# Substitutions in a nanobody designed against a Halobacillus DUF3221 protein

Our target was a DUF3221 domain-containing protein from Halobacillus.

Target sequence, possibly a single domain: MKRALFFFLMILIFTACHPGQGEGGLLSKKQVLTIKPDADYIEMKDGAVYTHGVDWIEEKDYTKGERVGIVEEGMANHLPVGAELYTTKEPSGVLIAEYSGDTKRYLVAMGE

Starting nanobody, numbered sequentially rather than by an antibody scheme: EVQLVESGGGLVQAGGSLRLSCVASGITNISEYMAWYRQPPGNERDWVATIILGLTFYADSVKGRFTVSRDNAKNTLYLQMNSLEPEDTATYYCWDRQRRIWGQGTLVTVSS

Folding the sequences together gives this model.
Amino acid sequence: MKRALFFFLMILIFTACHPGQGEGGLLSKKQVLTIKPDADYIEMKDGAVYTHGVDWIEEKDYTKGERVGIVEEGMANHLPVGAELYTTKEPSGVLIAEYSGDTKRYLVAMGE
Amino acid sequence: EVQLVESGGGLVQAGGSLRLSCVASGITNISEYMAWYRQPPGNERDWVATIILGLTFYADSVKGRFTVSRDNAKNTLYLQMNSLEPEDTATYYCWDRQRRIWGQGTLVTVSS
Repeated sequence: MKRALFFFLMILIFTACHPGQGEGGLLSKKQVLTIKPDADYIEMKDGAVYTHGVDWIEEKDYTKGERVGIVEEGMANHLPVGAELYTTKEPSGVLIAEYSGDTKRYLVAMGE
Repeated sequence: EVQLVESGGGLVQAGGSLRLSCVASGITNISEYMAWYRQPPGNERDWVATIILGLTFYADSVKGRFTVSRDNAKNTLYLQMNSLEPEDTATYYCWDRQRRIWGQGTLVTVSS
């Protein structure tokens, strides 16, 4: 057990030392929360995780695109259930969330 | 039934170029979250490139040499591979993350 735990921990440590090596170059929710425990996130059904508070996307102009979903129970930790999720027309990796007349921008959580 | 079919693989000399196609059938549009993976002979499947909401990013080993793109009118994902090296020899797979389906693969062999 201790050797198996040590080997398992070594694998997790190497993965954590390269937090950007999630599946397909994307970070999992666990990896996102390991990096920032209070991250404001959306986890989409395909497993992609998006985070709010990325300074450089807040300064860009985006054109709201198609609606791709609505926040369901358990998808987000800050957005209310029923918030609408839109793409941008630009190739950005960004979701625009709309709720109660407000908007927030969420960037896909990528590895480095 | 949704199916992904890769094509464009073959034998190519080192330094050469090749373009892979992944054609989706049974759907109107390919998913926003698509990826390319490869499996070298005798090795595990490795991530190559991702396109998600128009944003593209790549494994370090292929950056600057490979380009992913999509043509929605043809339901096709592309992988342009330039400056090929013998270590790029692998079976290349298209991955639809949203639908969680793999293509059957196309073999690329790069000779010295």

Every structure and effect described here came from computational prediction, and none was measured.

## L53Y

Carrying L53Y, the binder was predicted to attach far less firmly than its parent, the starting design. Leu53, in CDR2, had rested against the target's Tyr50, Gly93 and Leu95, with backbone-to-backbone hydrogen bonds to Ser92 and Gly93. The mutant could not be placed reliably, perhaps because this arrangement left no room for a tyrosine ring. Leucine stayed.

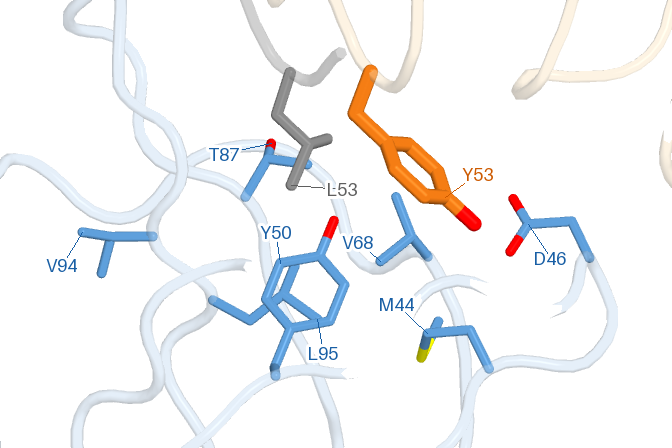
L53Y, with the old side chain in gray, the new one in orange, and target residues including Tyr50, Val68 and Leu95 in blue. Each close-up shows one of several predicted models, with close polar atoms joined by dashes; the description keeps to bonds found in a majority of the models.

## G54N

The G54N mutant was expected to show much weaker binding than the parent, and was dropped. Gly54, in CDR2, had only grazed the target's Pro91, and with asparagine no trustworthy complex emerged. So light a contact did not explain the loss.

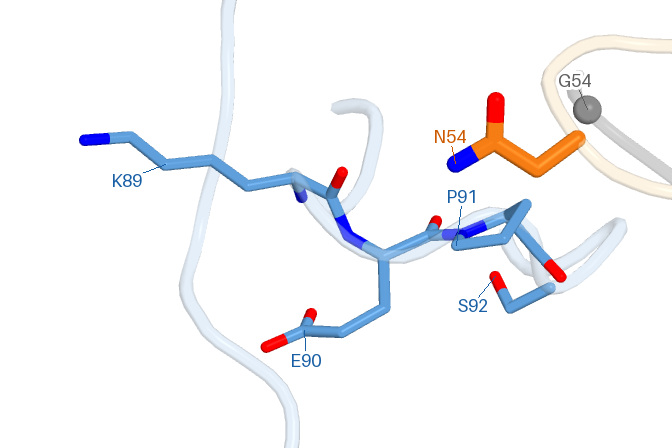
G54N laid onto the parent's pose, near target Lys89, Glu90, Pro91 and Ser92.

## L55D

Once L55D was made, the modelled interaction was undermined. Leu55, in CDR2, had lain against target Gly93 and Met110. Aspartate gave up Met110 and hydrogen-bonded to the backbone of Ser92 and Gly93. But the binder shifted, and its Leu53 lost its own bonds to those residues, along with its contact with target Tyr50. That was apparently a poor trade, and the parent stood.

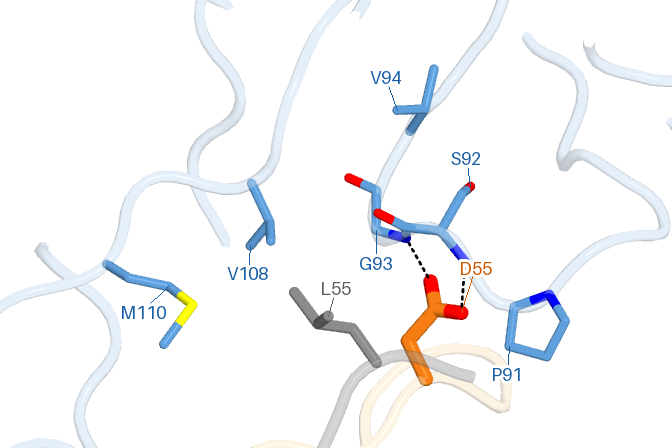
L55D beside target Ser92, Gly93 and Met110.

## T50L

There was reason to expect that T50L made binding weaker. The binder's Thr50, in CDR2, had hydrogen-bonded to the backbone of target Gly24. A leucine side chain cannot do that, which may be why the mutant found no dependable placement. Threonine was kept.

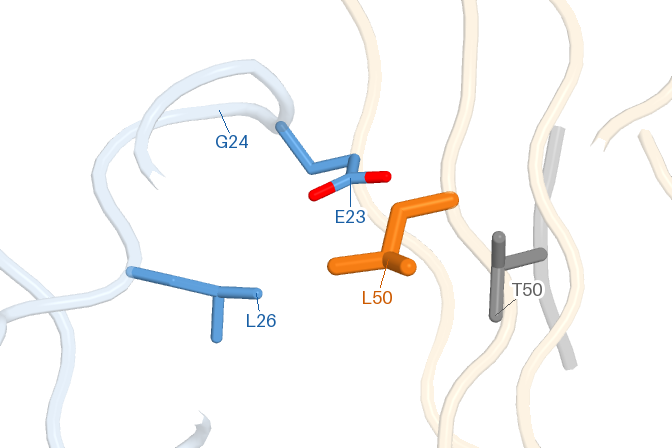
T50L with target Glu23, Gly24 and Leu26.

## R97F

With R97F, the binder was predicted to hold the target far less firmly. Arg97, in CDR3, had only brushed target Glu23, Asp46, Gly47 and Ala48, and the mutant's position was uncertain. Notice the acidic residues there: they plausibly suited a positive charge better than a neutral ring. Arginine remained.

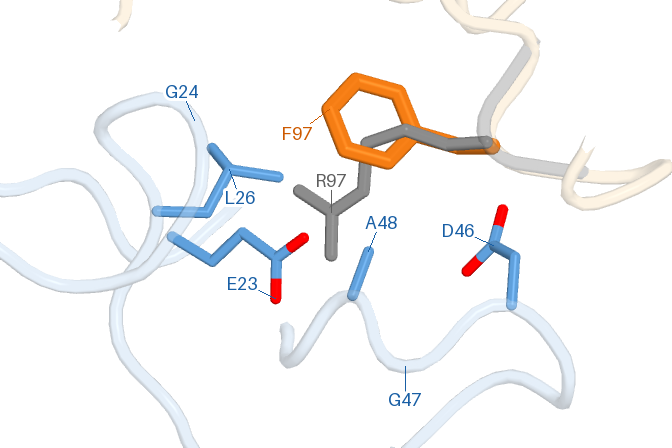
R97F laid onto the parent's pose, near target Glu23, Asp46 and Ala48.

## I52K

The I52K mutant was computed to bind much more weakly than the parent, and was set aside. Ile52, in CDR2, had made a hydrophobic contact with target Val108. Lysine yielded no reliable complex, possibly because burying a charge against a nonpolar surface is costly.

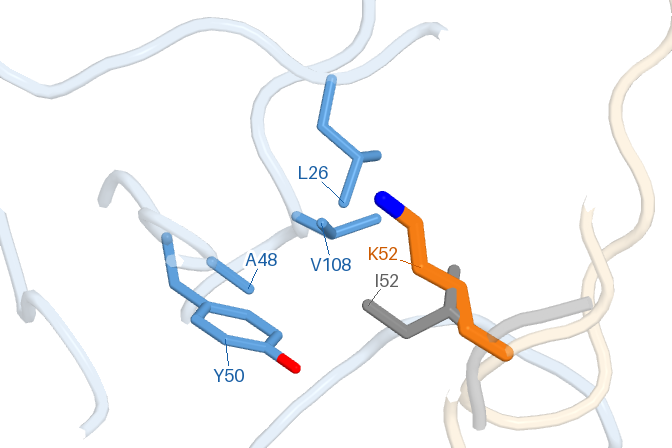
I52K laid onto the parent's pose, among target Leu26, Ala48, Tyr50 and Val108.

## L55A

Once L55A was made, the predicted interaction was strengthened. Where leucine had pressed on target Gly93 and Met110, alanine merely skimmed Ser92 and Gly93, so we have to look elsewhere. The binder's Phe57 gained contact with target Val108, and its Arg97 formed a salt bridge with target Asp46, although its Tyr33 drew away from that aspartate. A small, neutral side chain may have let the neighbours settle. This mutant became the parent.

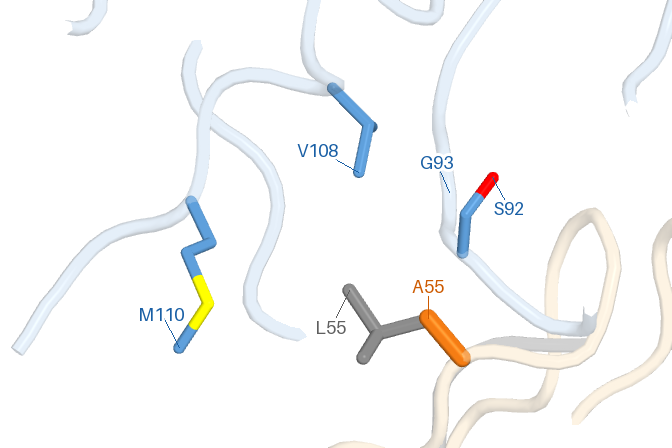
L55A with target Ser92, Gly93, Val108 and Met110.

## L53G

There was reason to expect much weaker binding from L53G, and it was discarded. The binder's Leu53 had still been nestled against target Tyr50, Gly93 and Leu95, with its backbone bonds intact. Glycine left the complex ill-defined, probably because it both removed that packing and loosened the loop.

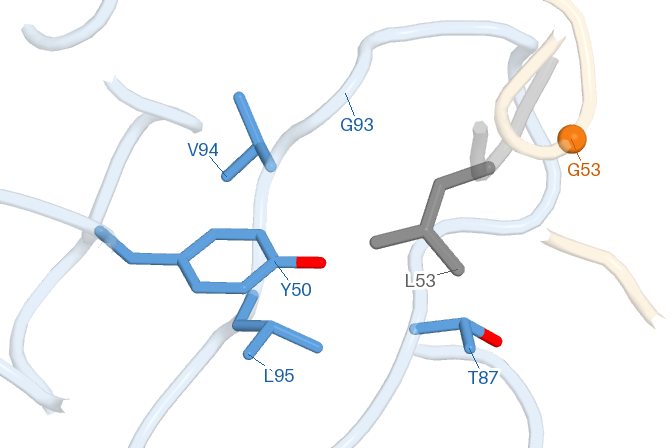
L53G laid onto the parent's pose, near target Tyr50, Gly93 and Leu95.

## I52P

Carrying I52P, the binder was predicted to attach far less firmly. In this parent, Ile52 touched both Leu26 and Val108 of the target, whereas the proline mutant could not be docked convincingly. Proline offers less hydrophobic reach and restricts the backbone, and either could have disturbed CDR2. Isoleucine stayed.

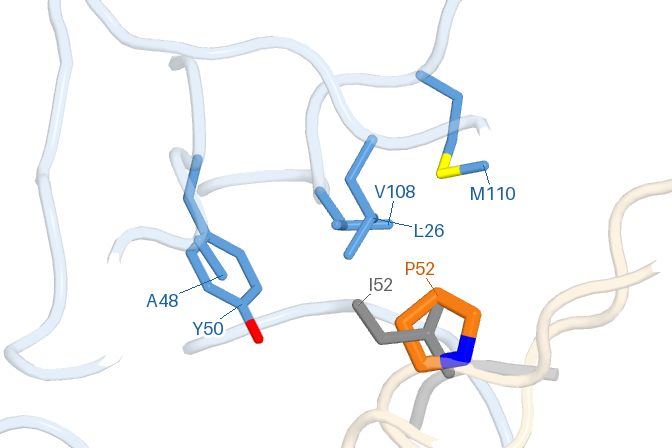
I52P beside target Leu26, Val108 and Met110.

## R97Y

The R97Y mutant was expected to show far weaker binding than the parent. By now the binder's Arg97 lay against target Leu26 and held Asp46 through both a salt bridge and a hydrogen bond to its backbone. Tyrosine gave no credible arrangement, presumably because an uncharged ring could not replace that grip. It went no further.

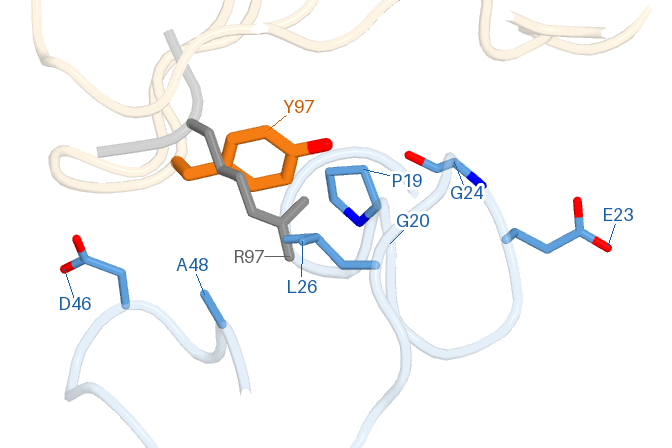
R97Y with target Glu23, Leu26 and Asp46.

## R97F on the L55A parent

Once R97F was made in this parent, the modelled interaction was weakened, though this time we could see a pose. Phenylalanine met target Gly25 and Leu26 but lost the bonds to Asp46. The binder moved, bringing its Tyr33 onto target Asp46, Ala48 and Tyr50, while its Leu53 lost target Tyr50 and the backbone bonds. The gains apparently fell short of the losses, and arginine was retained.

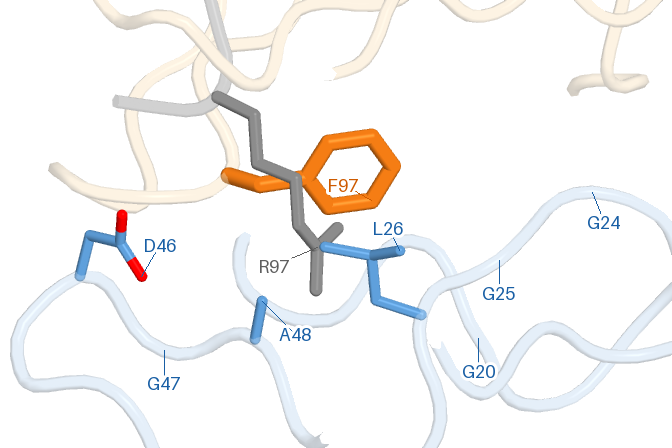
R97F beside target Gly25, Leu26 and Asp46.

## Y33V

There was reason to expect that Y33V made binding weaker. Tyr33, in CDR1, had only light contact with target Asp46, Tyr50 and Val68, and valine scarcely reached Leu26 and Asp46. The binder shifted, picking up packing on target Met110, Ser92 and Glu23 but losing the backbone bonds of its Leu53. Valine seemingly offered the nearby aspartate nothing in compensation, and was not kept.

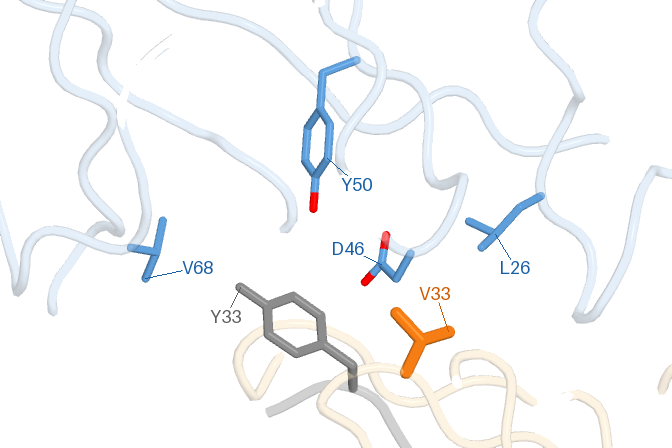
Y33V among target Leu26, Asp46, Tyr50 and Val68.

## Y33N

Carrying Y33N, the binder was predicted to attach far more firmly. In place of tyrosine's glancing contacts, asparagine made a hydrogen bond to target Asp46, even as the binder's Arg97 lost its salt bridge there. Compare that with valine: the likely benefit was a well-placed donor for the carboxylate, rather than smaller size alone. The parent became Y33N/L55A.

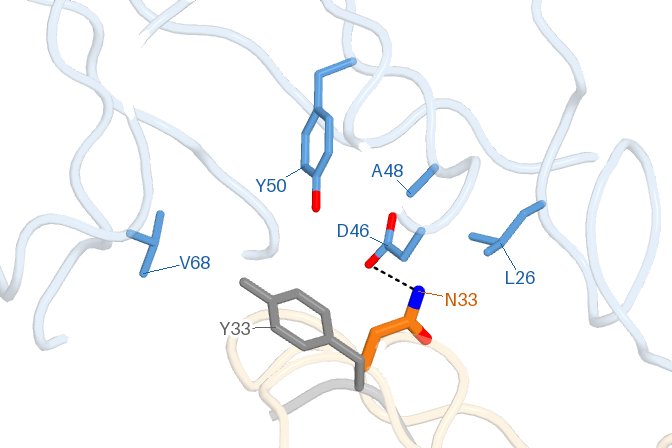
Y33N with target Asp46, Ala48 and Tyr50.

## L53T

The L53T mutant was expected to bind more weakly than the parent, and was dropped. Threonine exchanged leucine's packing and backbone bonds for a contact with target Thr87. In the shifted pose, the binder's Asn33 and Tyr37 found new bonds to the target backbone. However, Asn33 lost its earlier bond to target Asp46, and the binder's Arg97 let go of Leu26 and Asp46. Threonine may have been too small to seat the loop.

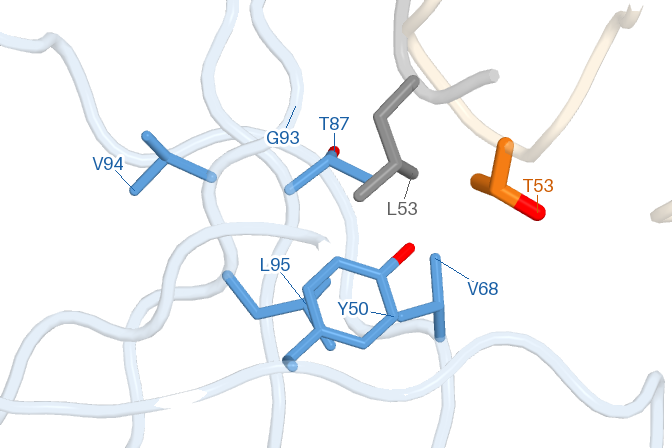
L53T near target Tyr50, Thr87 and Leu95.

## G54N on the Y33N/L55A parent

Once G54N was made here, the predicted interaction was preserved at about the parent's level. Glycine had hardly met target Pro91, whereas asparagine hydrogen-bonded to the backbone of Thr88. The binder moved, gaining packing on target Gly24, Met110 and Val68 while its CDR2 lost contacts with Val108, Tyr50 and Ser92. These changes seemed to cancel, so a previously damaging substitution was now tolerated. Glycine nevertheless stayed.

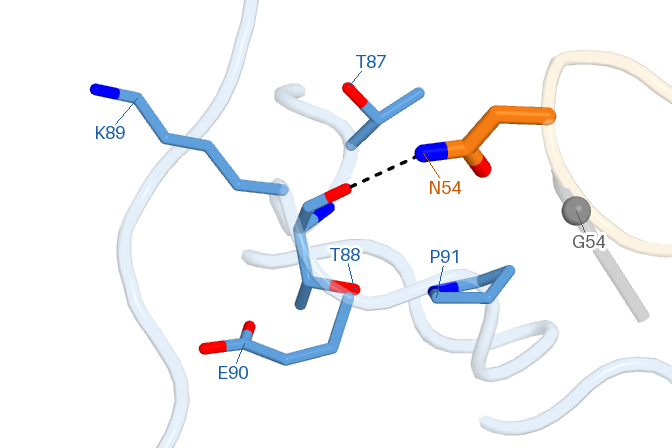
G54N beside target Thr87, Thr88 and Pro91.

## I52W

There was reason to expect that I52W made binding much weaker. The binder's Ile52 had leaned on target Val108, and tryptophan left the placement unresolved. Taken with lysine and proline, this suggested that the position needed isoleucine's shape as well as its hydrophobicity. The parent was unchanged.

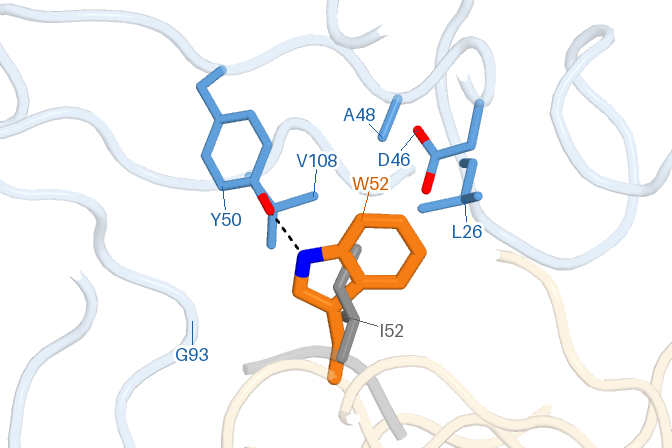
I52W among target Leu26, Tyr50 and Val108.

## L53Y on the Y33N/L55A parent

Carrying L53Y, this binder was predicted to attach more firmly. Leucine's contacts with target Tyr50, Ser92, Gly93 and Leu95 gave way to a tyrosine lying against Val68 and Thr87. As the pose shifted, the binder's Trp47 reached target Met110 and its Ala55 settled on Pro91 and Ser92, while its Ile52 left Val108.

Recall how poorly this substitution fared in the starting design. Y33N and L55A, singly or together, apparently allowed a pose with room for the ring. The triple mutant became the parent.

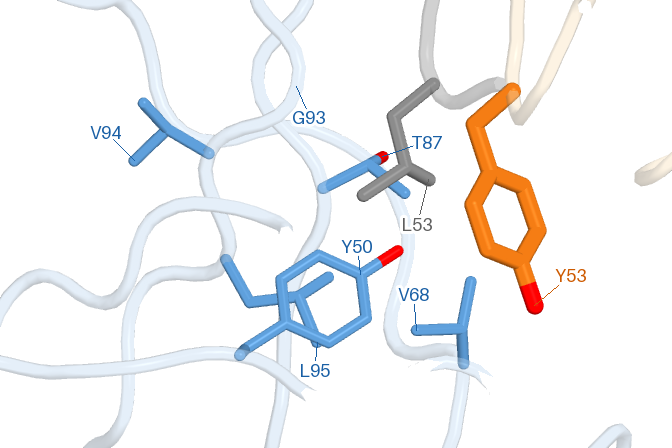
L53Y with target Tyr50, Val68 and Thr87.

## N33A

The N33A mutant was expected to show weaker binding than the parent. The binder's Asn33 had both packed against and hydrogen-bonded to target Asp46, which alanine hardly reached. New contacts from the binder's Trp95 to target Glu23, and from its Gln98 to Asp46, did not make up the difference. That supported a role for the amide, and asparagine was kept.

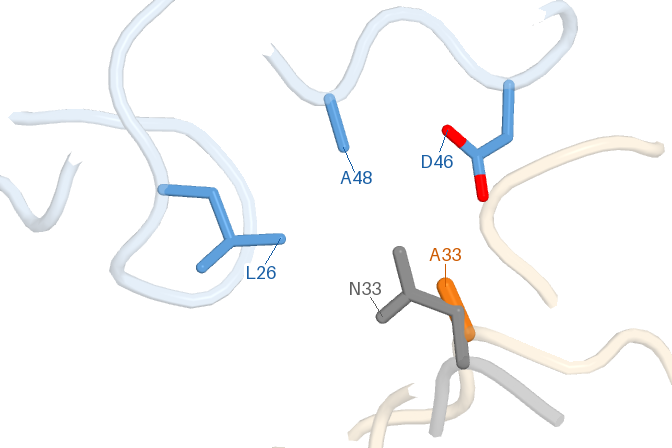
N33A beside target Leu26, Asp46 and Ala48.

## Y33N/L53Y/L55A and what the target wanted

The best design overall carried Y33N/L53Y/L55A, with a confidently modelled interface and far stronger predicted binding than the start.

Its sequence was: EVQLVESGGGLVQAGGSLRLSCVASGITNISENMAWYRQPPGNERDWVATIIYGATFYADSVKGRFTVSRDNAKNTLYLQMNSLEPEDTATYYCWDRQRRIWGQGTLVTVSS

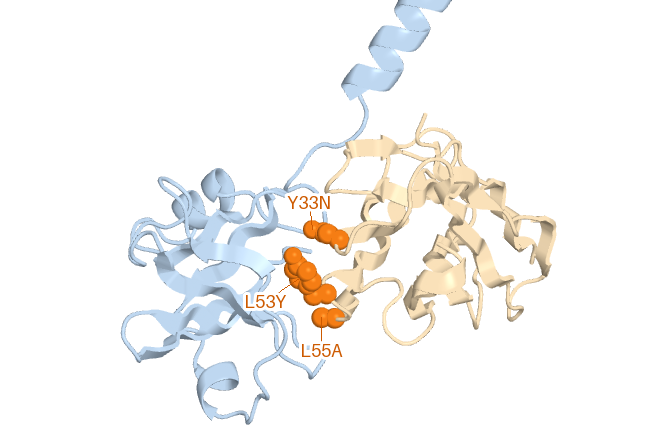
The whole final complex, with the target in pale blue, the binder in pale orange and the Y33N/L53Y/L55A side chains as orange spheres.

So what should we take away? Facing target Asp46, the predictions favored hydrogen-bond donors on the binder: asparagine at 33 for the carboxylate, and arginine at 97, which bonded to the aspartate's backbone and rested on target Leu26. They disfavored valine or alanine at 33 and aromatic rings at 97.

In CDR2, they favored isoleucine at 52 over lysine, proline or tryptophan, although those comparisons preceded the last change of pose. Binder position 53 did best with a large side chain, ultimately tyrosine against target Val68 and Thr87, and poorly with glycine or threonine. Glycine sufficed at 54. At 55, beside target Pro91 and Ser92, small, neutral alanine was preferred to leucine, and aspartate was one to avoid.

The rest of the interface was never varied. The binder's Trp47 covered target Gly24, Gly25 and Met110, its Phe57 covered Gly93, Val108 and Met110, and its Arg45 and Trp102 met target His18. Its Asp60 sat near target Glu112, a possible repulsion that went untested.

Overall, the predictions favored polar partners for the target's Asp46 and well-fitted hydrophobic or aromatic side chains on the surrounding surface, with tyrosine at binder position 53 helping only in the design that already had Asn33 and Ala55.